The target was a PIN domain-containing protein from Rickettsiaceae.

Target sequence: MQQKNKSLLKSEHILLDTSEVITLLKKETGYKLIEEIIANSSISSVNLSELVSVLVRTNIPMHEIDKIITDIVPTIIPFSKEIAIEAGKLTSFTKQYGLSLGDRACIATGMYHNMIIYTTDKIWAELKIKDANIKLIR

Starting nanobody sequence: QVQLVESGGGLVQPGGSLRLSCAASGFTIDDSLSIWVRQAPGKGPEWIAYILPTGFTWRDDSTKGRFTISRDNAKNTLYLQMTSLKPEDTALYYCARYSFDPDGSDYRGPGTQVTVSS

In silico complex, binder last:
């Protein structure tokens, strides 16, 4: 249940990782939930970089890639020094489970800003990371 | 065999309307990025509207809301509704399909000419 009062962030405070945006673009299993929330969602600038790195390998021109991303993902959260430190602290706990720097950056961003982190990766939800609010998309 | 075939172009007076169609075969129109592109002589291609597999649409600000992309999945057909046409809209209009996979195939049709002149 979201608050009725305004906040500094969107009322739902939702953070997605790169795979959720790709799921939406390709209409993969789980895309309907993403479609419902993405207009009120953010991604980390690190996840933006990952998304661009996937899309530049297509034949879609770069300026059209920029338009598509801008139309779909309304908010990009900068990867600040403070968030970078938190992402680094996650390394020992997460690396053995295959989480990348981009994954840790996403999780740290959500922790720092008290966001709900949506993921398709069950491992994120199972890790029970302190101060991370992770929800699994099915 | 994949094909995209446009129709509905022609000569129209300023202020007029046209509906372009793009019939797809050999693939399902909602499995990829579908776009309308226009190209005037001596100019580069201009992406004027697109529709995602999910049905989300975008259109270029240059058309000022005068053009609307849509599709009919049952007919496997993409549409562009054009209204309030201006001479500067004169161009070859073609539909195209782009894959979000690096190894996917992209296709375009031969295009249909739209000429806006009195």
């Amino acid at each position: 249940m979201q608050q009725k009062n305004k906040s500094l962030l969107k009322s739902e405070h939702i953070l997605l990782d790169t795979s959720e945006v790709i799921t939406l673009l390709k209409k993969e299993t789980g895309y309907k939930l993403i479609e419902e929330i993405i207009a009120n969602s953010s991604i980390s600038s690190v996840n933006l970089s990952e998304l661009v790195s996937v899309l530049v390998r297509t034949n879609i021109p770069m300026h059209e890639i920029d338009k598509i991303i801008t139309d779909i993902v309304p908010t990009i959260i900068p990867f600040s020094k403070e968030i970078a430190i938190e992402a680094g602290k996650l390394t020992s706990f997460t690396k053995q489970y295959g989480l990348s720097l981009g994954d840790r950056a996403c999780i740290a961003t959500g922790m720092y800003h008290n966001m709900i982190i949506y993921t398709t990766d069950k491992i994120w939800a199972e890790l029970k990371i302190k101060d991370a609010n992770i929800k699994l998309i099915r | 065999q994949v094909q995209l075939v446009e129709s509905g172009g022609g000569l129209v007076q300023p202020g007029g309307s046209l509906r372009l169609s793009c019939a797809a075969s050999g693939f399902t129109i909602d499995d990829s990025l579908s776009i309308w592109v226009r190209q005037a002589p001596g100019k580069g291609p201009e992406w004027i509207a697109y529709i995602l597999p999910t049905g989300f649409t975008w259109r270029d600000d240059s058309t000022k809301g005068r053009f609307t992309i849509s599709r009919d999945n049952a007919k496997n057909t993409l549409y562009l509704q054009m209204t309030s046409l201006k001479p500067e809209d004169t161009a070859l209009y073609y539909c195209a399909r782009y894959s979000f996979d690096p190894d996917g195939s992209d296709y375009r049709g031969p295009g249909t000419q739209v000429t806006v002149s009195s």

Every structure and every change in binding described here was predicted by computation, and none was checked by experiment.

In the first round, with serine in place of the binder's Asp103, predicted affinity for the target held steady. Neither residue made a lasting contact from this CDR3 position, which suggested that the negative charge mattered little. The binder's neighbouring Pro102 picked up a contact with target Thr58, to no evident benefit. The starting design remained the current lead.

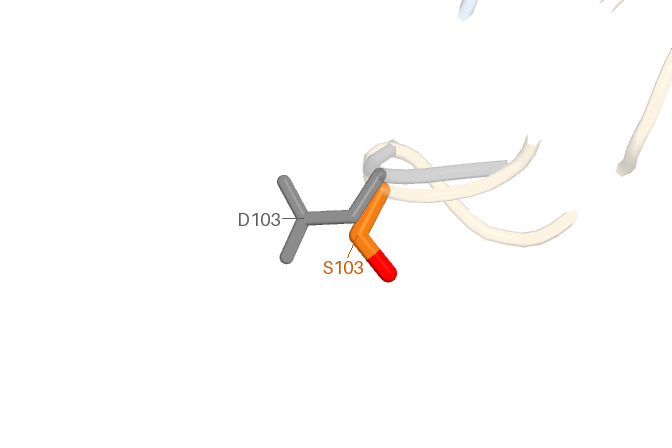
Serine (orange) in place of binder Asp103 (gray), with no target residue (blue in the close-ups) near enough to be drawn. The close-ups each come from a single predicted structure, whose polar contacts are dashed; some don't hold up in repeat predictions, and the text doesn't count them.

The variant with valine in place of Phe100, also in CDR3, was compared with the current lead, and its predicted binding was far worse. The phenylalanine ring had rested against the target's Leu25, Lys26, Leu55 and Ile60, a largely hydrophobic patch. Valine was probably too short to cover that surface, but the variant could not be placed reliably on the target, so its contacts were unknown. Phe100 was kept.

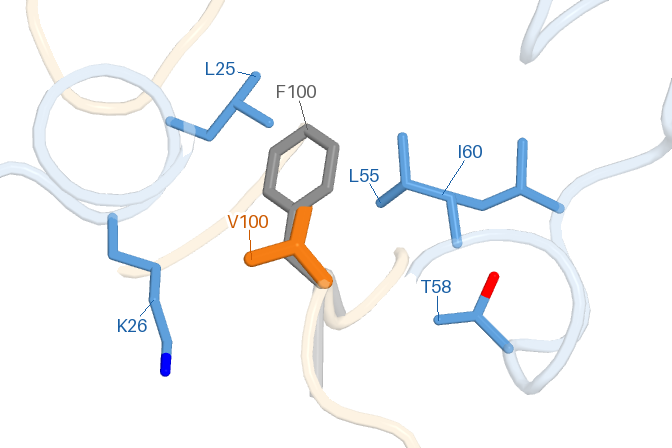
Valine in place of binder Phe100, with target Leu25, Lys26, Leu55, Thr58 and Ile60.

In CDR1, methionine in place of Leu33 lowered computed binding. Both side chains lay against the target's Ile60 and Ile68, so the contacts alone did not explain the loss. One possibility was that the flexible methionine fitted less snugly than the compact, branched leucine. The swap was set aside.

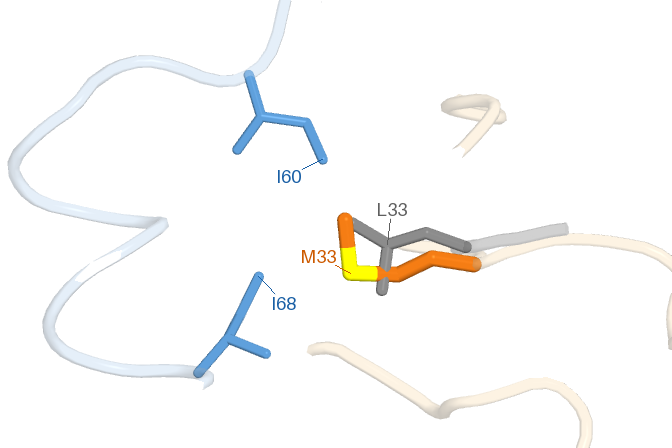
Methionine in place of binder Leu33, with target Ile60 and Ile68.

Given isoleucine in place of Phe100, the binder was expected to bind the target less well. Isoleucine still met the target's Leu25 and Lys26 but no longer reached Leu55 or Ile60. Hydrophobic character alone was apparently not enough at this CDR3 position, and a side chain that branches next to the backbone may have been an awkward shape for it. The current lead was unchanged.

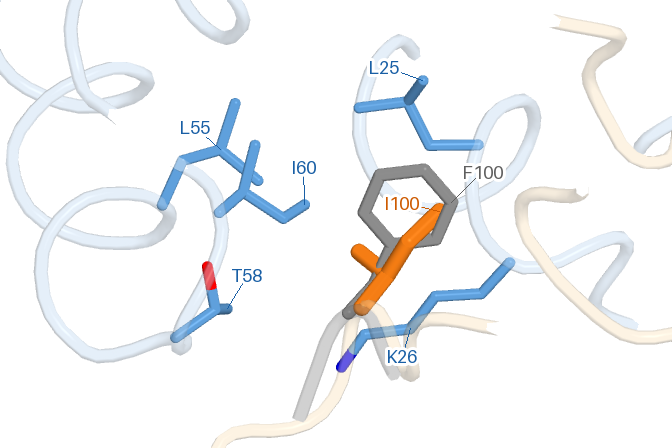
Isoleucine in place of binder Phe100, with target Leu25, Lys26, Leu55, Thr58 and Ile60.

All told, the variant with methionine in place of Phe100 was predicted to bind more weakly. Like isoleucine, methionine held on to the target's Leu25 and Lys26 and gave up Leu55 and Ile60. Methionine is long and unbranched, so length did not seem to make up for the broad face of the ring. Phenylalanine again stayed.

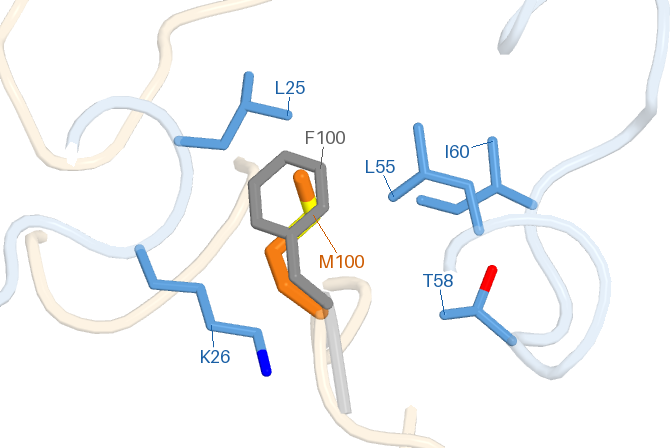
Methionine in place of binder Phe100, with target Leu25, Lys26, Leu55, Thr58 and Ile60.

With histidine in place of Asp101, the next residue along CDR3, modelled affinity went down. The aspartate had formed a salt bridge with the target's Lys26, whereas histidine merely leaned against that lysine. Histidine is mostly uncharged at neutral pH, so the loss of charge pairing was the likely cause. Asp101 was retained.

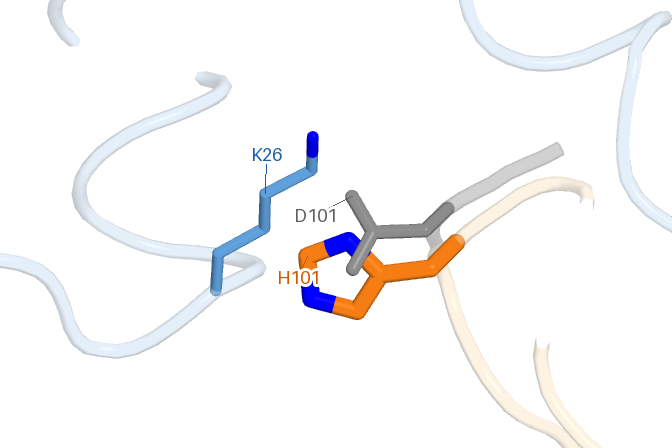
Histidine in place of binder Asp101, with target Lys26.

A variant carrying isoleucine in place of Ser99 in CDR3 was weighed against the current lead, and its computed binding was judged worse. Serine had only grazed the target's Thr58 and Ile60, and isoleucine grazed Thr58 alone, so the extra hydrophobic bulk found nothing substantial to rest on. Elsewhere, binder Asp106 gained packing against target Asn59. These small shifts did not account for the decline, and the swap was dropped.

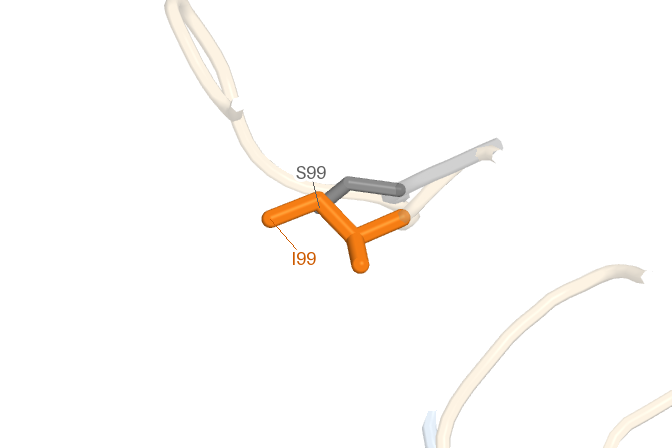
Isoleucine in place of binder Ser99, with no target residue near enough to be drawn.

In the eighth round, methionine in place of Thr54 raised predicted binding. From CDR2, threonine had touched the target's Leu24, Lys27 and Tyr31. Methionine kept Leu24 and Tyr31 and exchanged Lys27 for Leu25, and its longer, nonpolar side chain plausibly suited these leucines and the aromatic ring better than a small polar one did.

The rest of CDR2 adjusted too. Binder Tyr50 gained hydrogen bonds to the backbone of target Lys67 and Ile68, binder Leu52 settled against target Ile68, and binder Phe56 lost its contact with target Asp71. The Met54 design became the current lead.

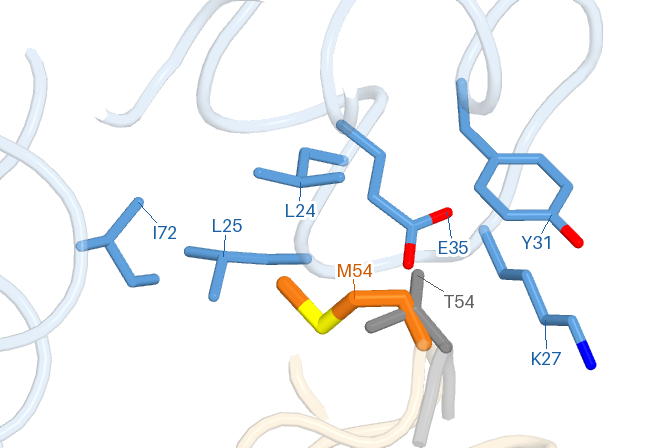
Methionine in place of binder Thr54, with target Leu24, Leu25, Lys27, Tyr31, Glu35 and Ile72.

Given glycine in place of Pro102, the binder was expected to bind about as well as the current lead. The CDR3 proline had rested on the target's Arg57, while glycine only brushed Arg57 and Thr58. Neither that packing nor the stiffness that proline lends a loop appeared essential. With nothing gained, the swap was not carried forward.

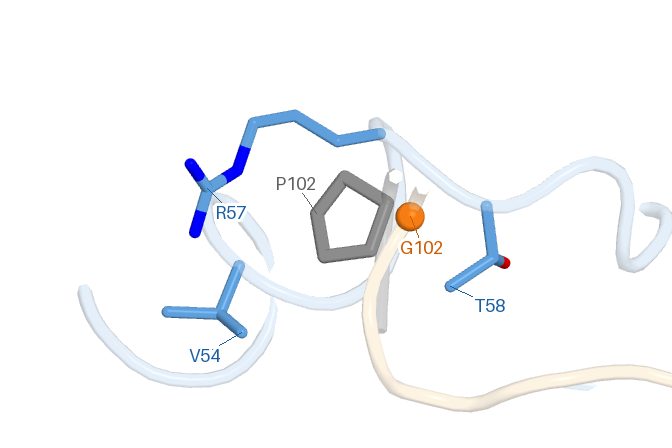
Glycine in place of binder Pro102, with target Val54, Arg57 and Thr58.

Overall, the variant with tryptophan in place of Asp30 bound more weakly in the prediction. This CDR1 aspartate had made a salt bridge with the target's Lys27, and tryptophan found no stable partner on the target. The swap seemed to have sacrificed a useful charge pair without putting the large ring to work. Asp30 stayed.

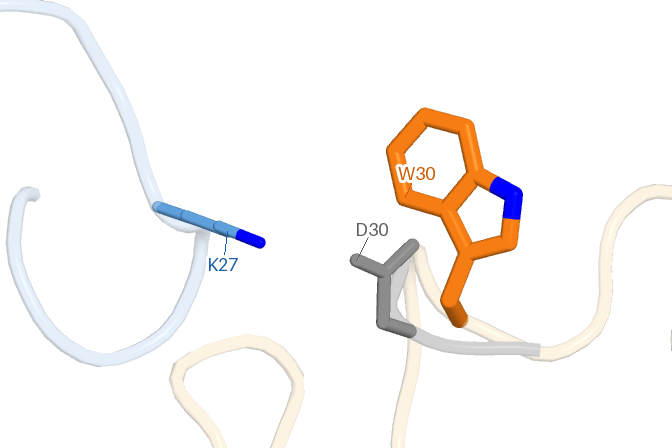
Tryptophan in place of binder Asp30, with target Lys27.

With phenylalanine in place of Leu52 in CDR2, predicted affinity fell sharply. Leucine had sat against the target's Leu25 and Ile68, and phenylalanine touched both and reached Ile72 as well. Around it, however, binder Leu33 lost its hold on target Ile68, and binder Tyr50 lost its hydrogen bonds to the backbone of target Lys67 and Ile68. The larger ring probably crowded its neighbours out of position, so that a contact gained locally came at a greater cost nearby. The swap was rejected.

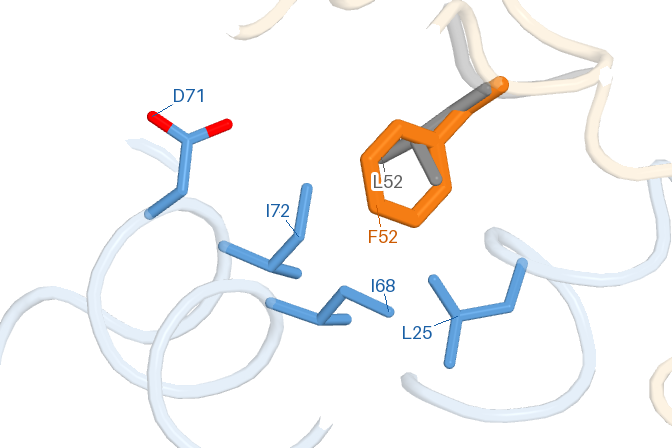
Phenylalanine in place of binder Leu52, with target Leu25, Ile68, Asp71 and Ile72.

The variant with valine in place of Leu33 was set against the current lead, and its modelled binding was worse. Where leucine had spanned the target's Ile60 and Ile68, the shorter valine only skimmed Ile60. Binder Leu52 also parted from target Leu25, and binder Tyr50 lost its hydrogen bond to the backbone of target Lys67. Taken with the earlier methionine swap, this suggested that the CDR1 site called for leucine's particular reach and shape. Leu33 was kept.

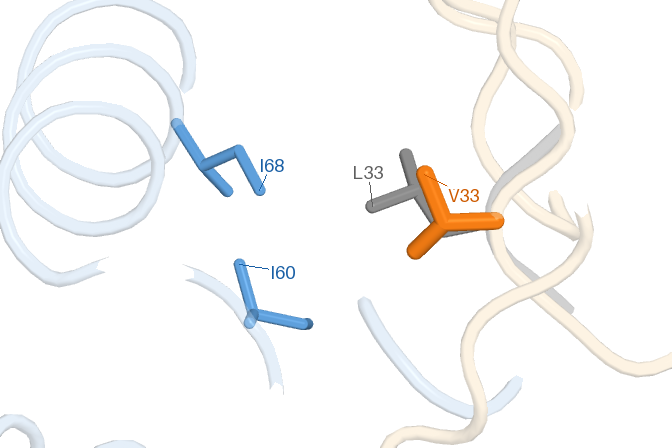
Valine in place of binder Leu33, with target Ile60 and Ile68.

In CDR3, leucine in place of Asp106 kept computed binding steady. The aspartate's hydrogen bond to target Asn59 disappeared, and leucine made no lasting contact of its own. However, the backbone of binder Gly104 now bonded to Asn59, the backbones of binder Asp103 and target Arg57 formed a hydrogen bond, and binder Tyr98 reached target Pro61. Packing was lost between binder Trp47 and target Ile60, and between binder Pro102 and target Arg57. The gains and losses may have cancelled, and the current lead stood.

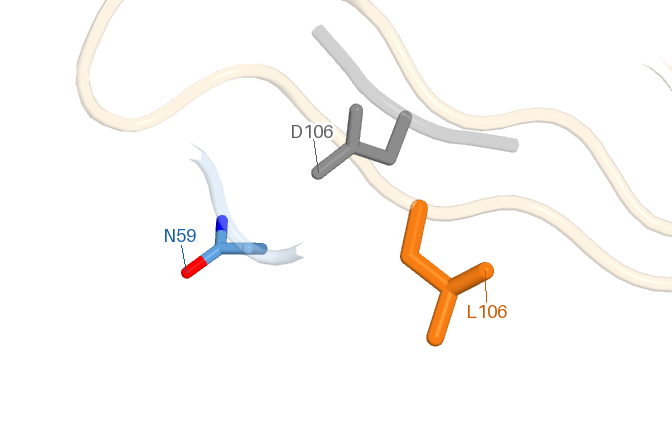
Leucine in place of binder Asp106, with target Asn59.

Given histidine in place of Phe56, the binder was expected to bind the target better. In the current lead, this CDR2 phenylalanine had lain against the target's Glu35 and Ile38. Histidine instead rested on target Asp71 and formed a hydrogen bond with it. Its ring nitrogens can donate such a bond to a carboxylate, which phenylalanine cannot do, and this was a likely source of the gain.

The improvement came even though binder Tyr50 gave up its bonds to the backbone of target Lys67 and Ile68, and binder Leu52 left target Ile68. Those contacts were therefore apparently dispensable. The design with Met54 and His56 became the current lead.

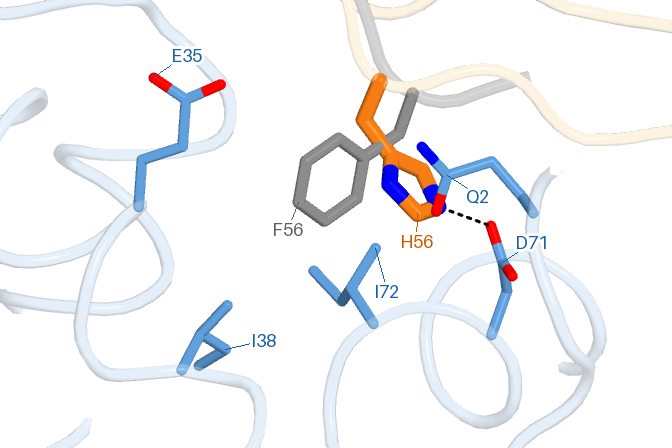
Histidine in place of binder Phe56, with target Gln2, Glu35, Ile38, Asp71 and Ile72.

All told, the variant with leucine in place of Phe100 was predicted to bind about the same as the current lead. Leucine kept only the target's Lys26, losing Leu25, Leu55 and Ile60, so its own contacts did not explain why it fared better than valine, isoleucine or methionine had in the starting design. Compensation may have come from CDR2, where binder Leu52 gained target Ile68 and Ile72 and binder His56 also reached Ile72. Against that, target Asp71 lost its hydrogen bond from binder Tyr50 and its packing with binder Trp58. Phe100 was retained.

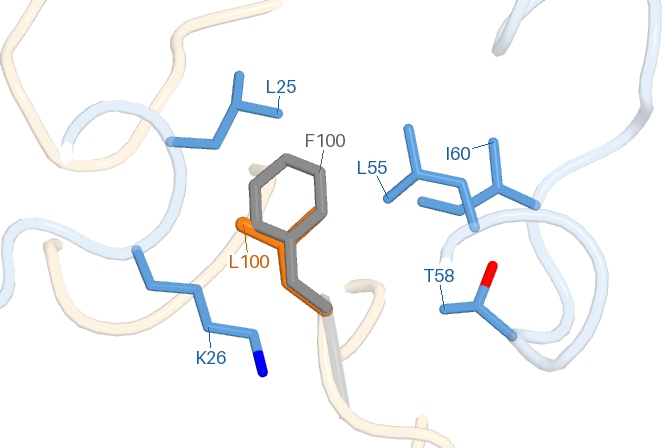
Leucine in place of binder Phe100, with target Leu25, Lys26, Leu55, Thr58 and Ile60.

With phenylalanine in place of Met54, modelled affinity went up. In the current lead, the CDR2 methionine had been touching the target's Leu24 and Tyr31. Phenylalanine preserved both contacts and extended to target Glu35. A broad, rigid ring probably covered this helical surface more fully and made a good partner for the tyrosine, continuing the trend from threonine to methionine. The design with Phe54 and His56 became the current lead.

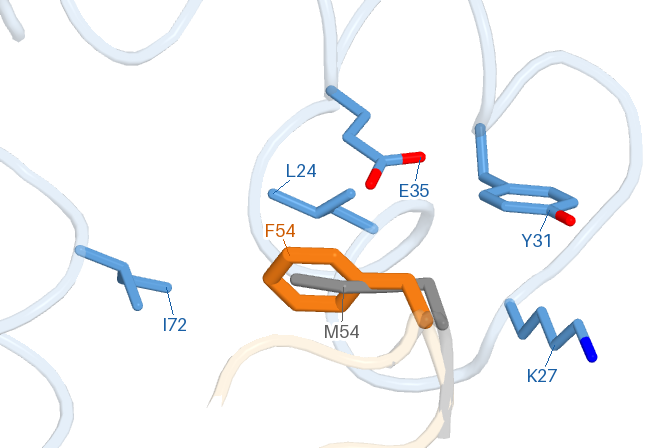
Phenylalanine in place of binder Met54, with target Leu24, Lys27, Tyr31, Glu35 and Ile72.

The variant with serine in place of Asp106 was compared with the current lead, and its predicted binding was judged equivalent. Aspartate had both hydrogen-bonded to and pressed against target Asn59, which serine scarcely reached. As with leucine at this position, the CDR3 backbone appeared to compensate, with new hydrogen bonds from binder Gly104 to target Asn59 and from binder Asp103 to the backbone of target Arg57. Binder Pro53 lost contact with target Leu25, as did binder Pro102 with target Arg57. The swap was not adopted.

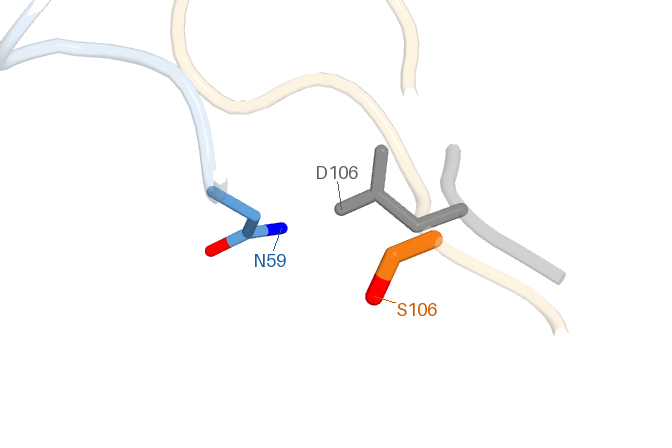
Serine in place of binder Asp106, with target Asn59.

The best design overall carried phenylalanine in place of Thr54 and histidine in place of Phe56, both in CDR2. It was predicted to bind far better than the starting nanobody, and its interface was modelled with confidence.

Final nanobody sequence: QVQLVESGGGLVQPGGSLRLSCAASGFTIDDSLSIWVRQAPGKGPEWIAYILPFGHTWRDDSTKGRFTISRDNAKNTLYLQMTSLKPEDTALYYCARYSFDPDGSDYRGPGTQVTVSS

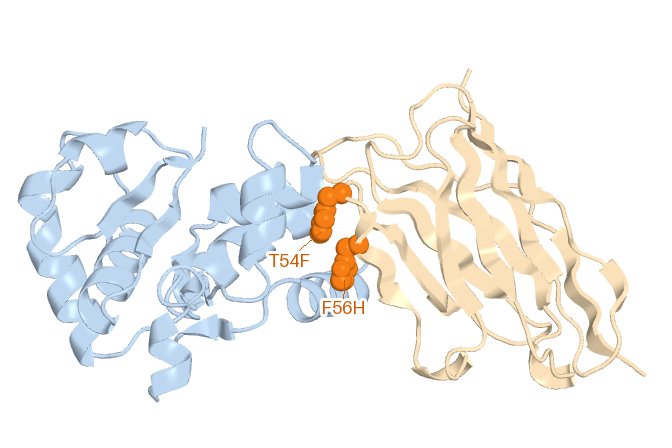
The whole final complex, with the target in pale blue, the binder in pale orange and the binder's Phe54 and His56 side chains as orange spheres.

For this target, the predictions favored a binder that covered the hydrophobic surface around target Leu24, Leu25, Ile60 and Ile68 while giving nearby charged residues polar partners. In CDR2, position 54 did best with a large nonpolar side chain against target Leu24 and Tyr31, with phenylalanine ahead of methionine and methionine ahead of threonine. Position 56 did better with a ring able to hydrogen-bond to target Asp71. Aspartates at binder positions 30 and 101, paired with target Lys27 and Lys26 respectively, were preferred to the replacements tried.

Elsewhere, the predictions favored a close fit: leucine at binder positions 33 and 52, and phenylalanine at 100, where only leucine matched it, and that in a design already altered in CDR2. The binder's Trp47, Tyr50, Pro53, Trp58 and Tyr98 also lined the modelled interface but were never varied. Positions 102, 103 and 106 tolerated the swaps tried without benefiting from them.

The changes to avoid, on these predictions, were above all valine at binder position 100 and phenylalanine at 52, followed by isoleucine or methionine at 100, methionine or valine at 33, isoleucine at 99, and the loss of either salt bridge to the target's Lys26 and Lys27.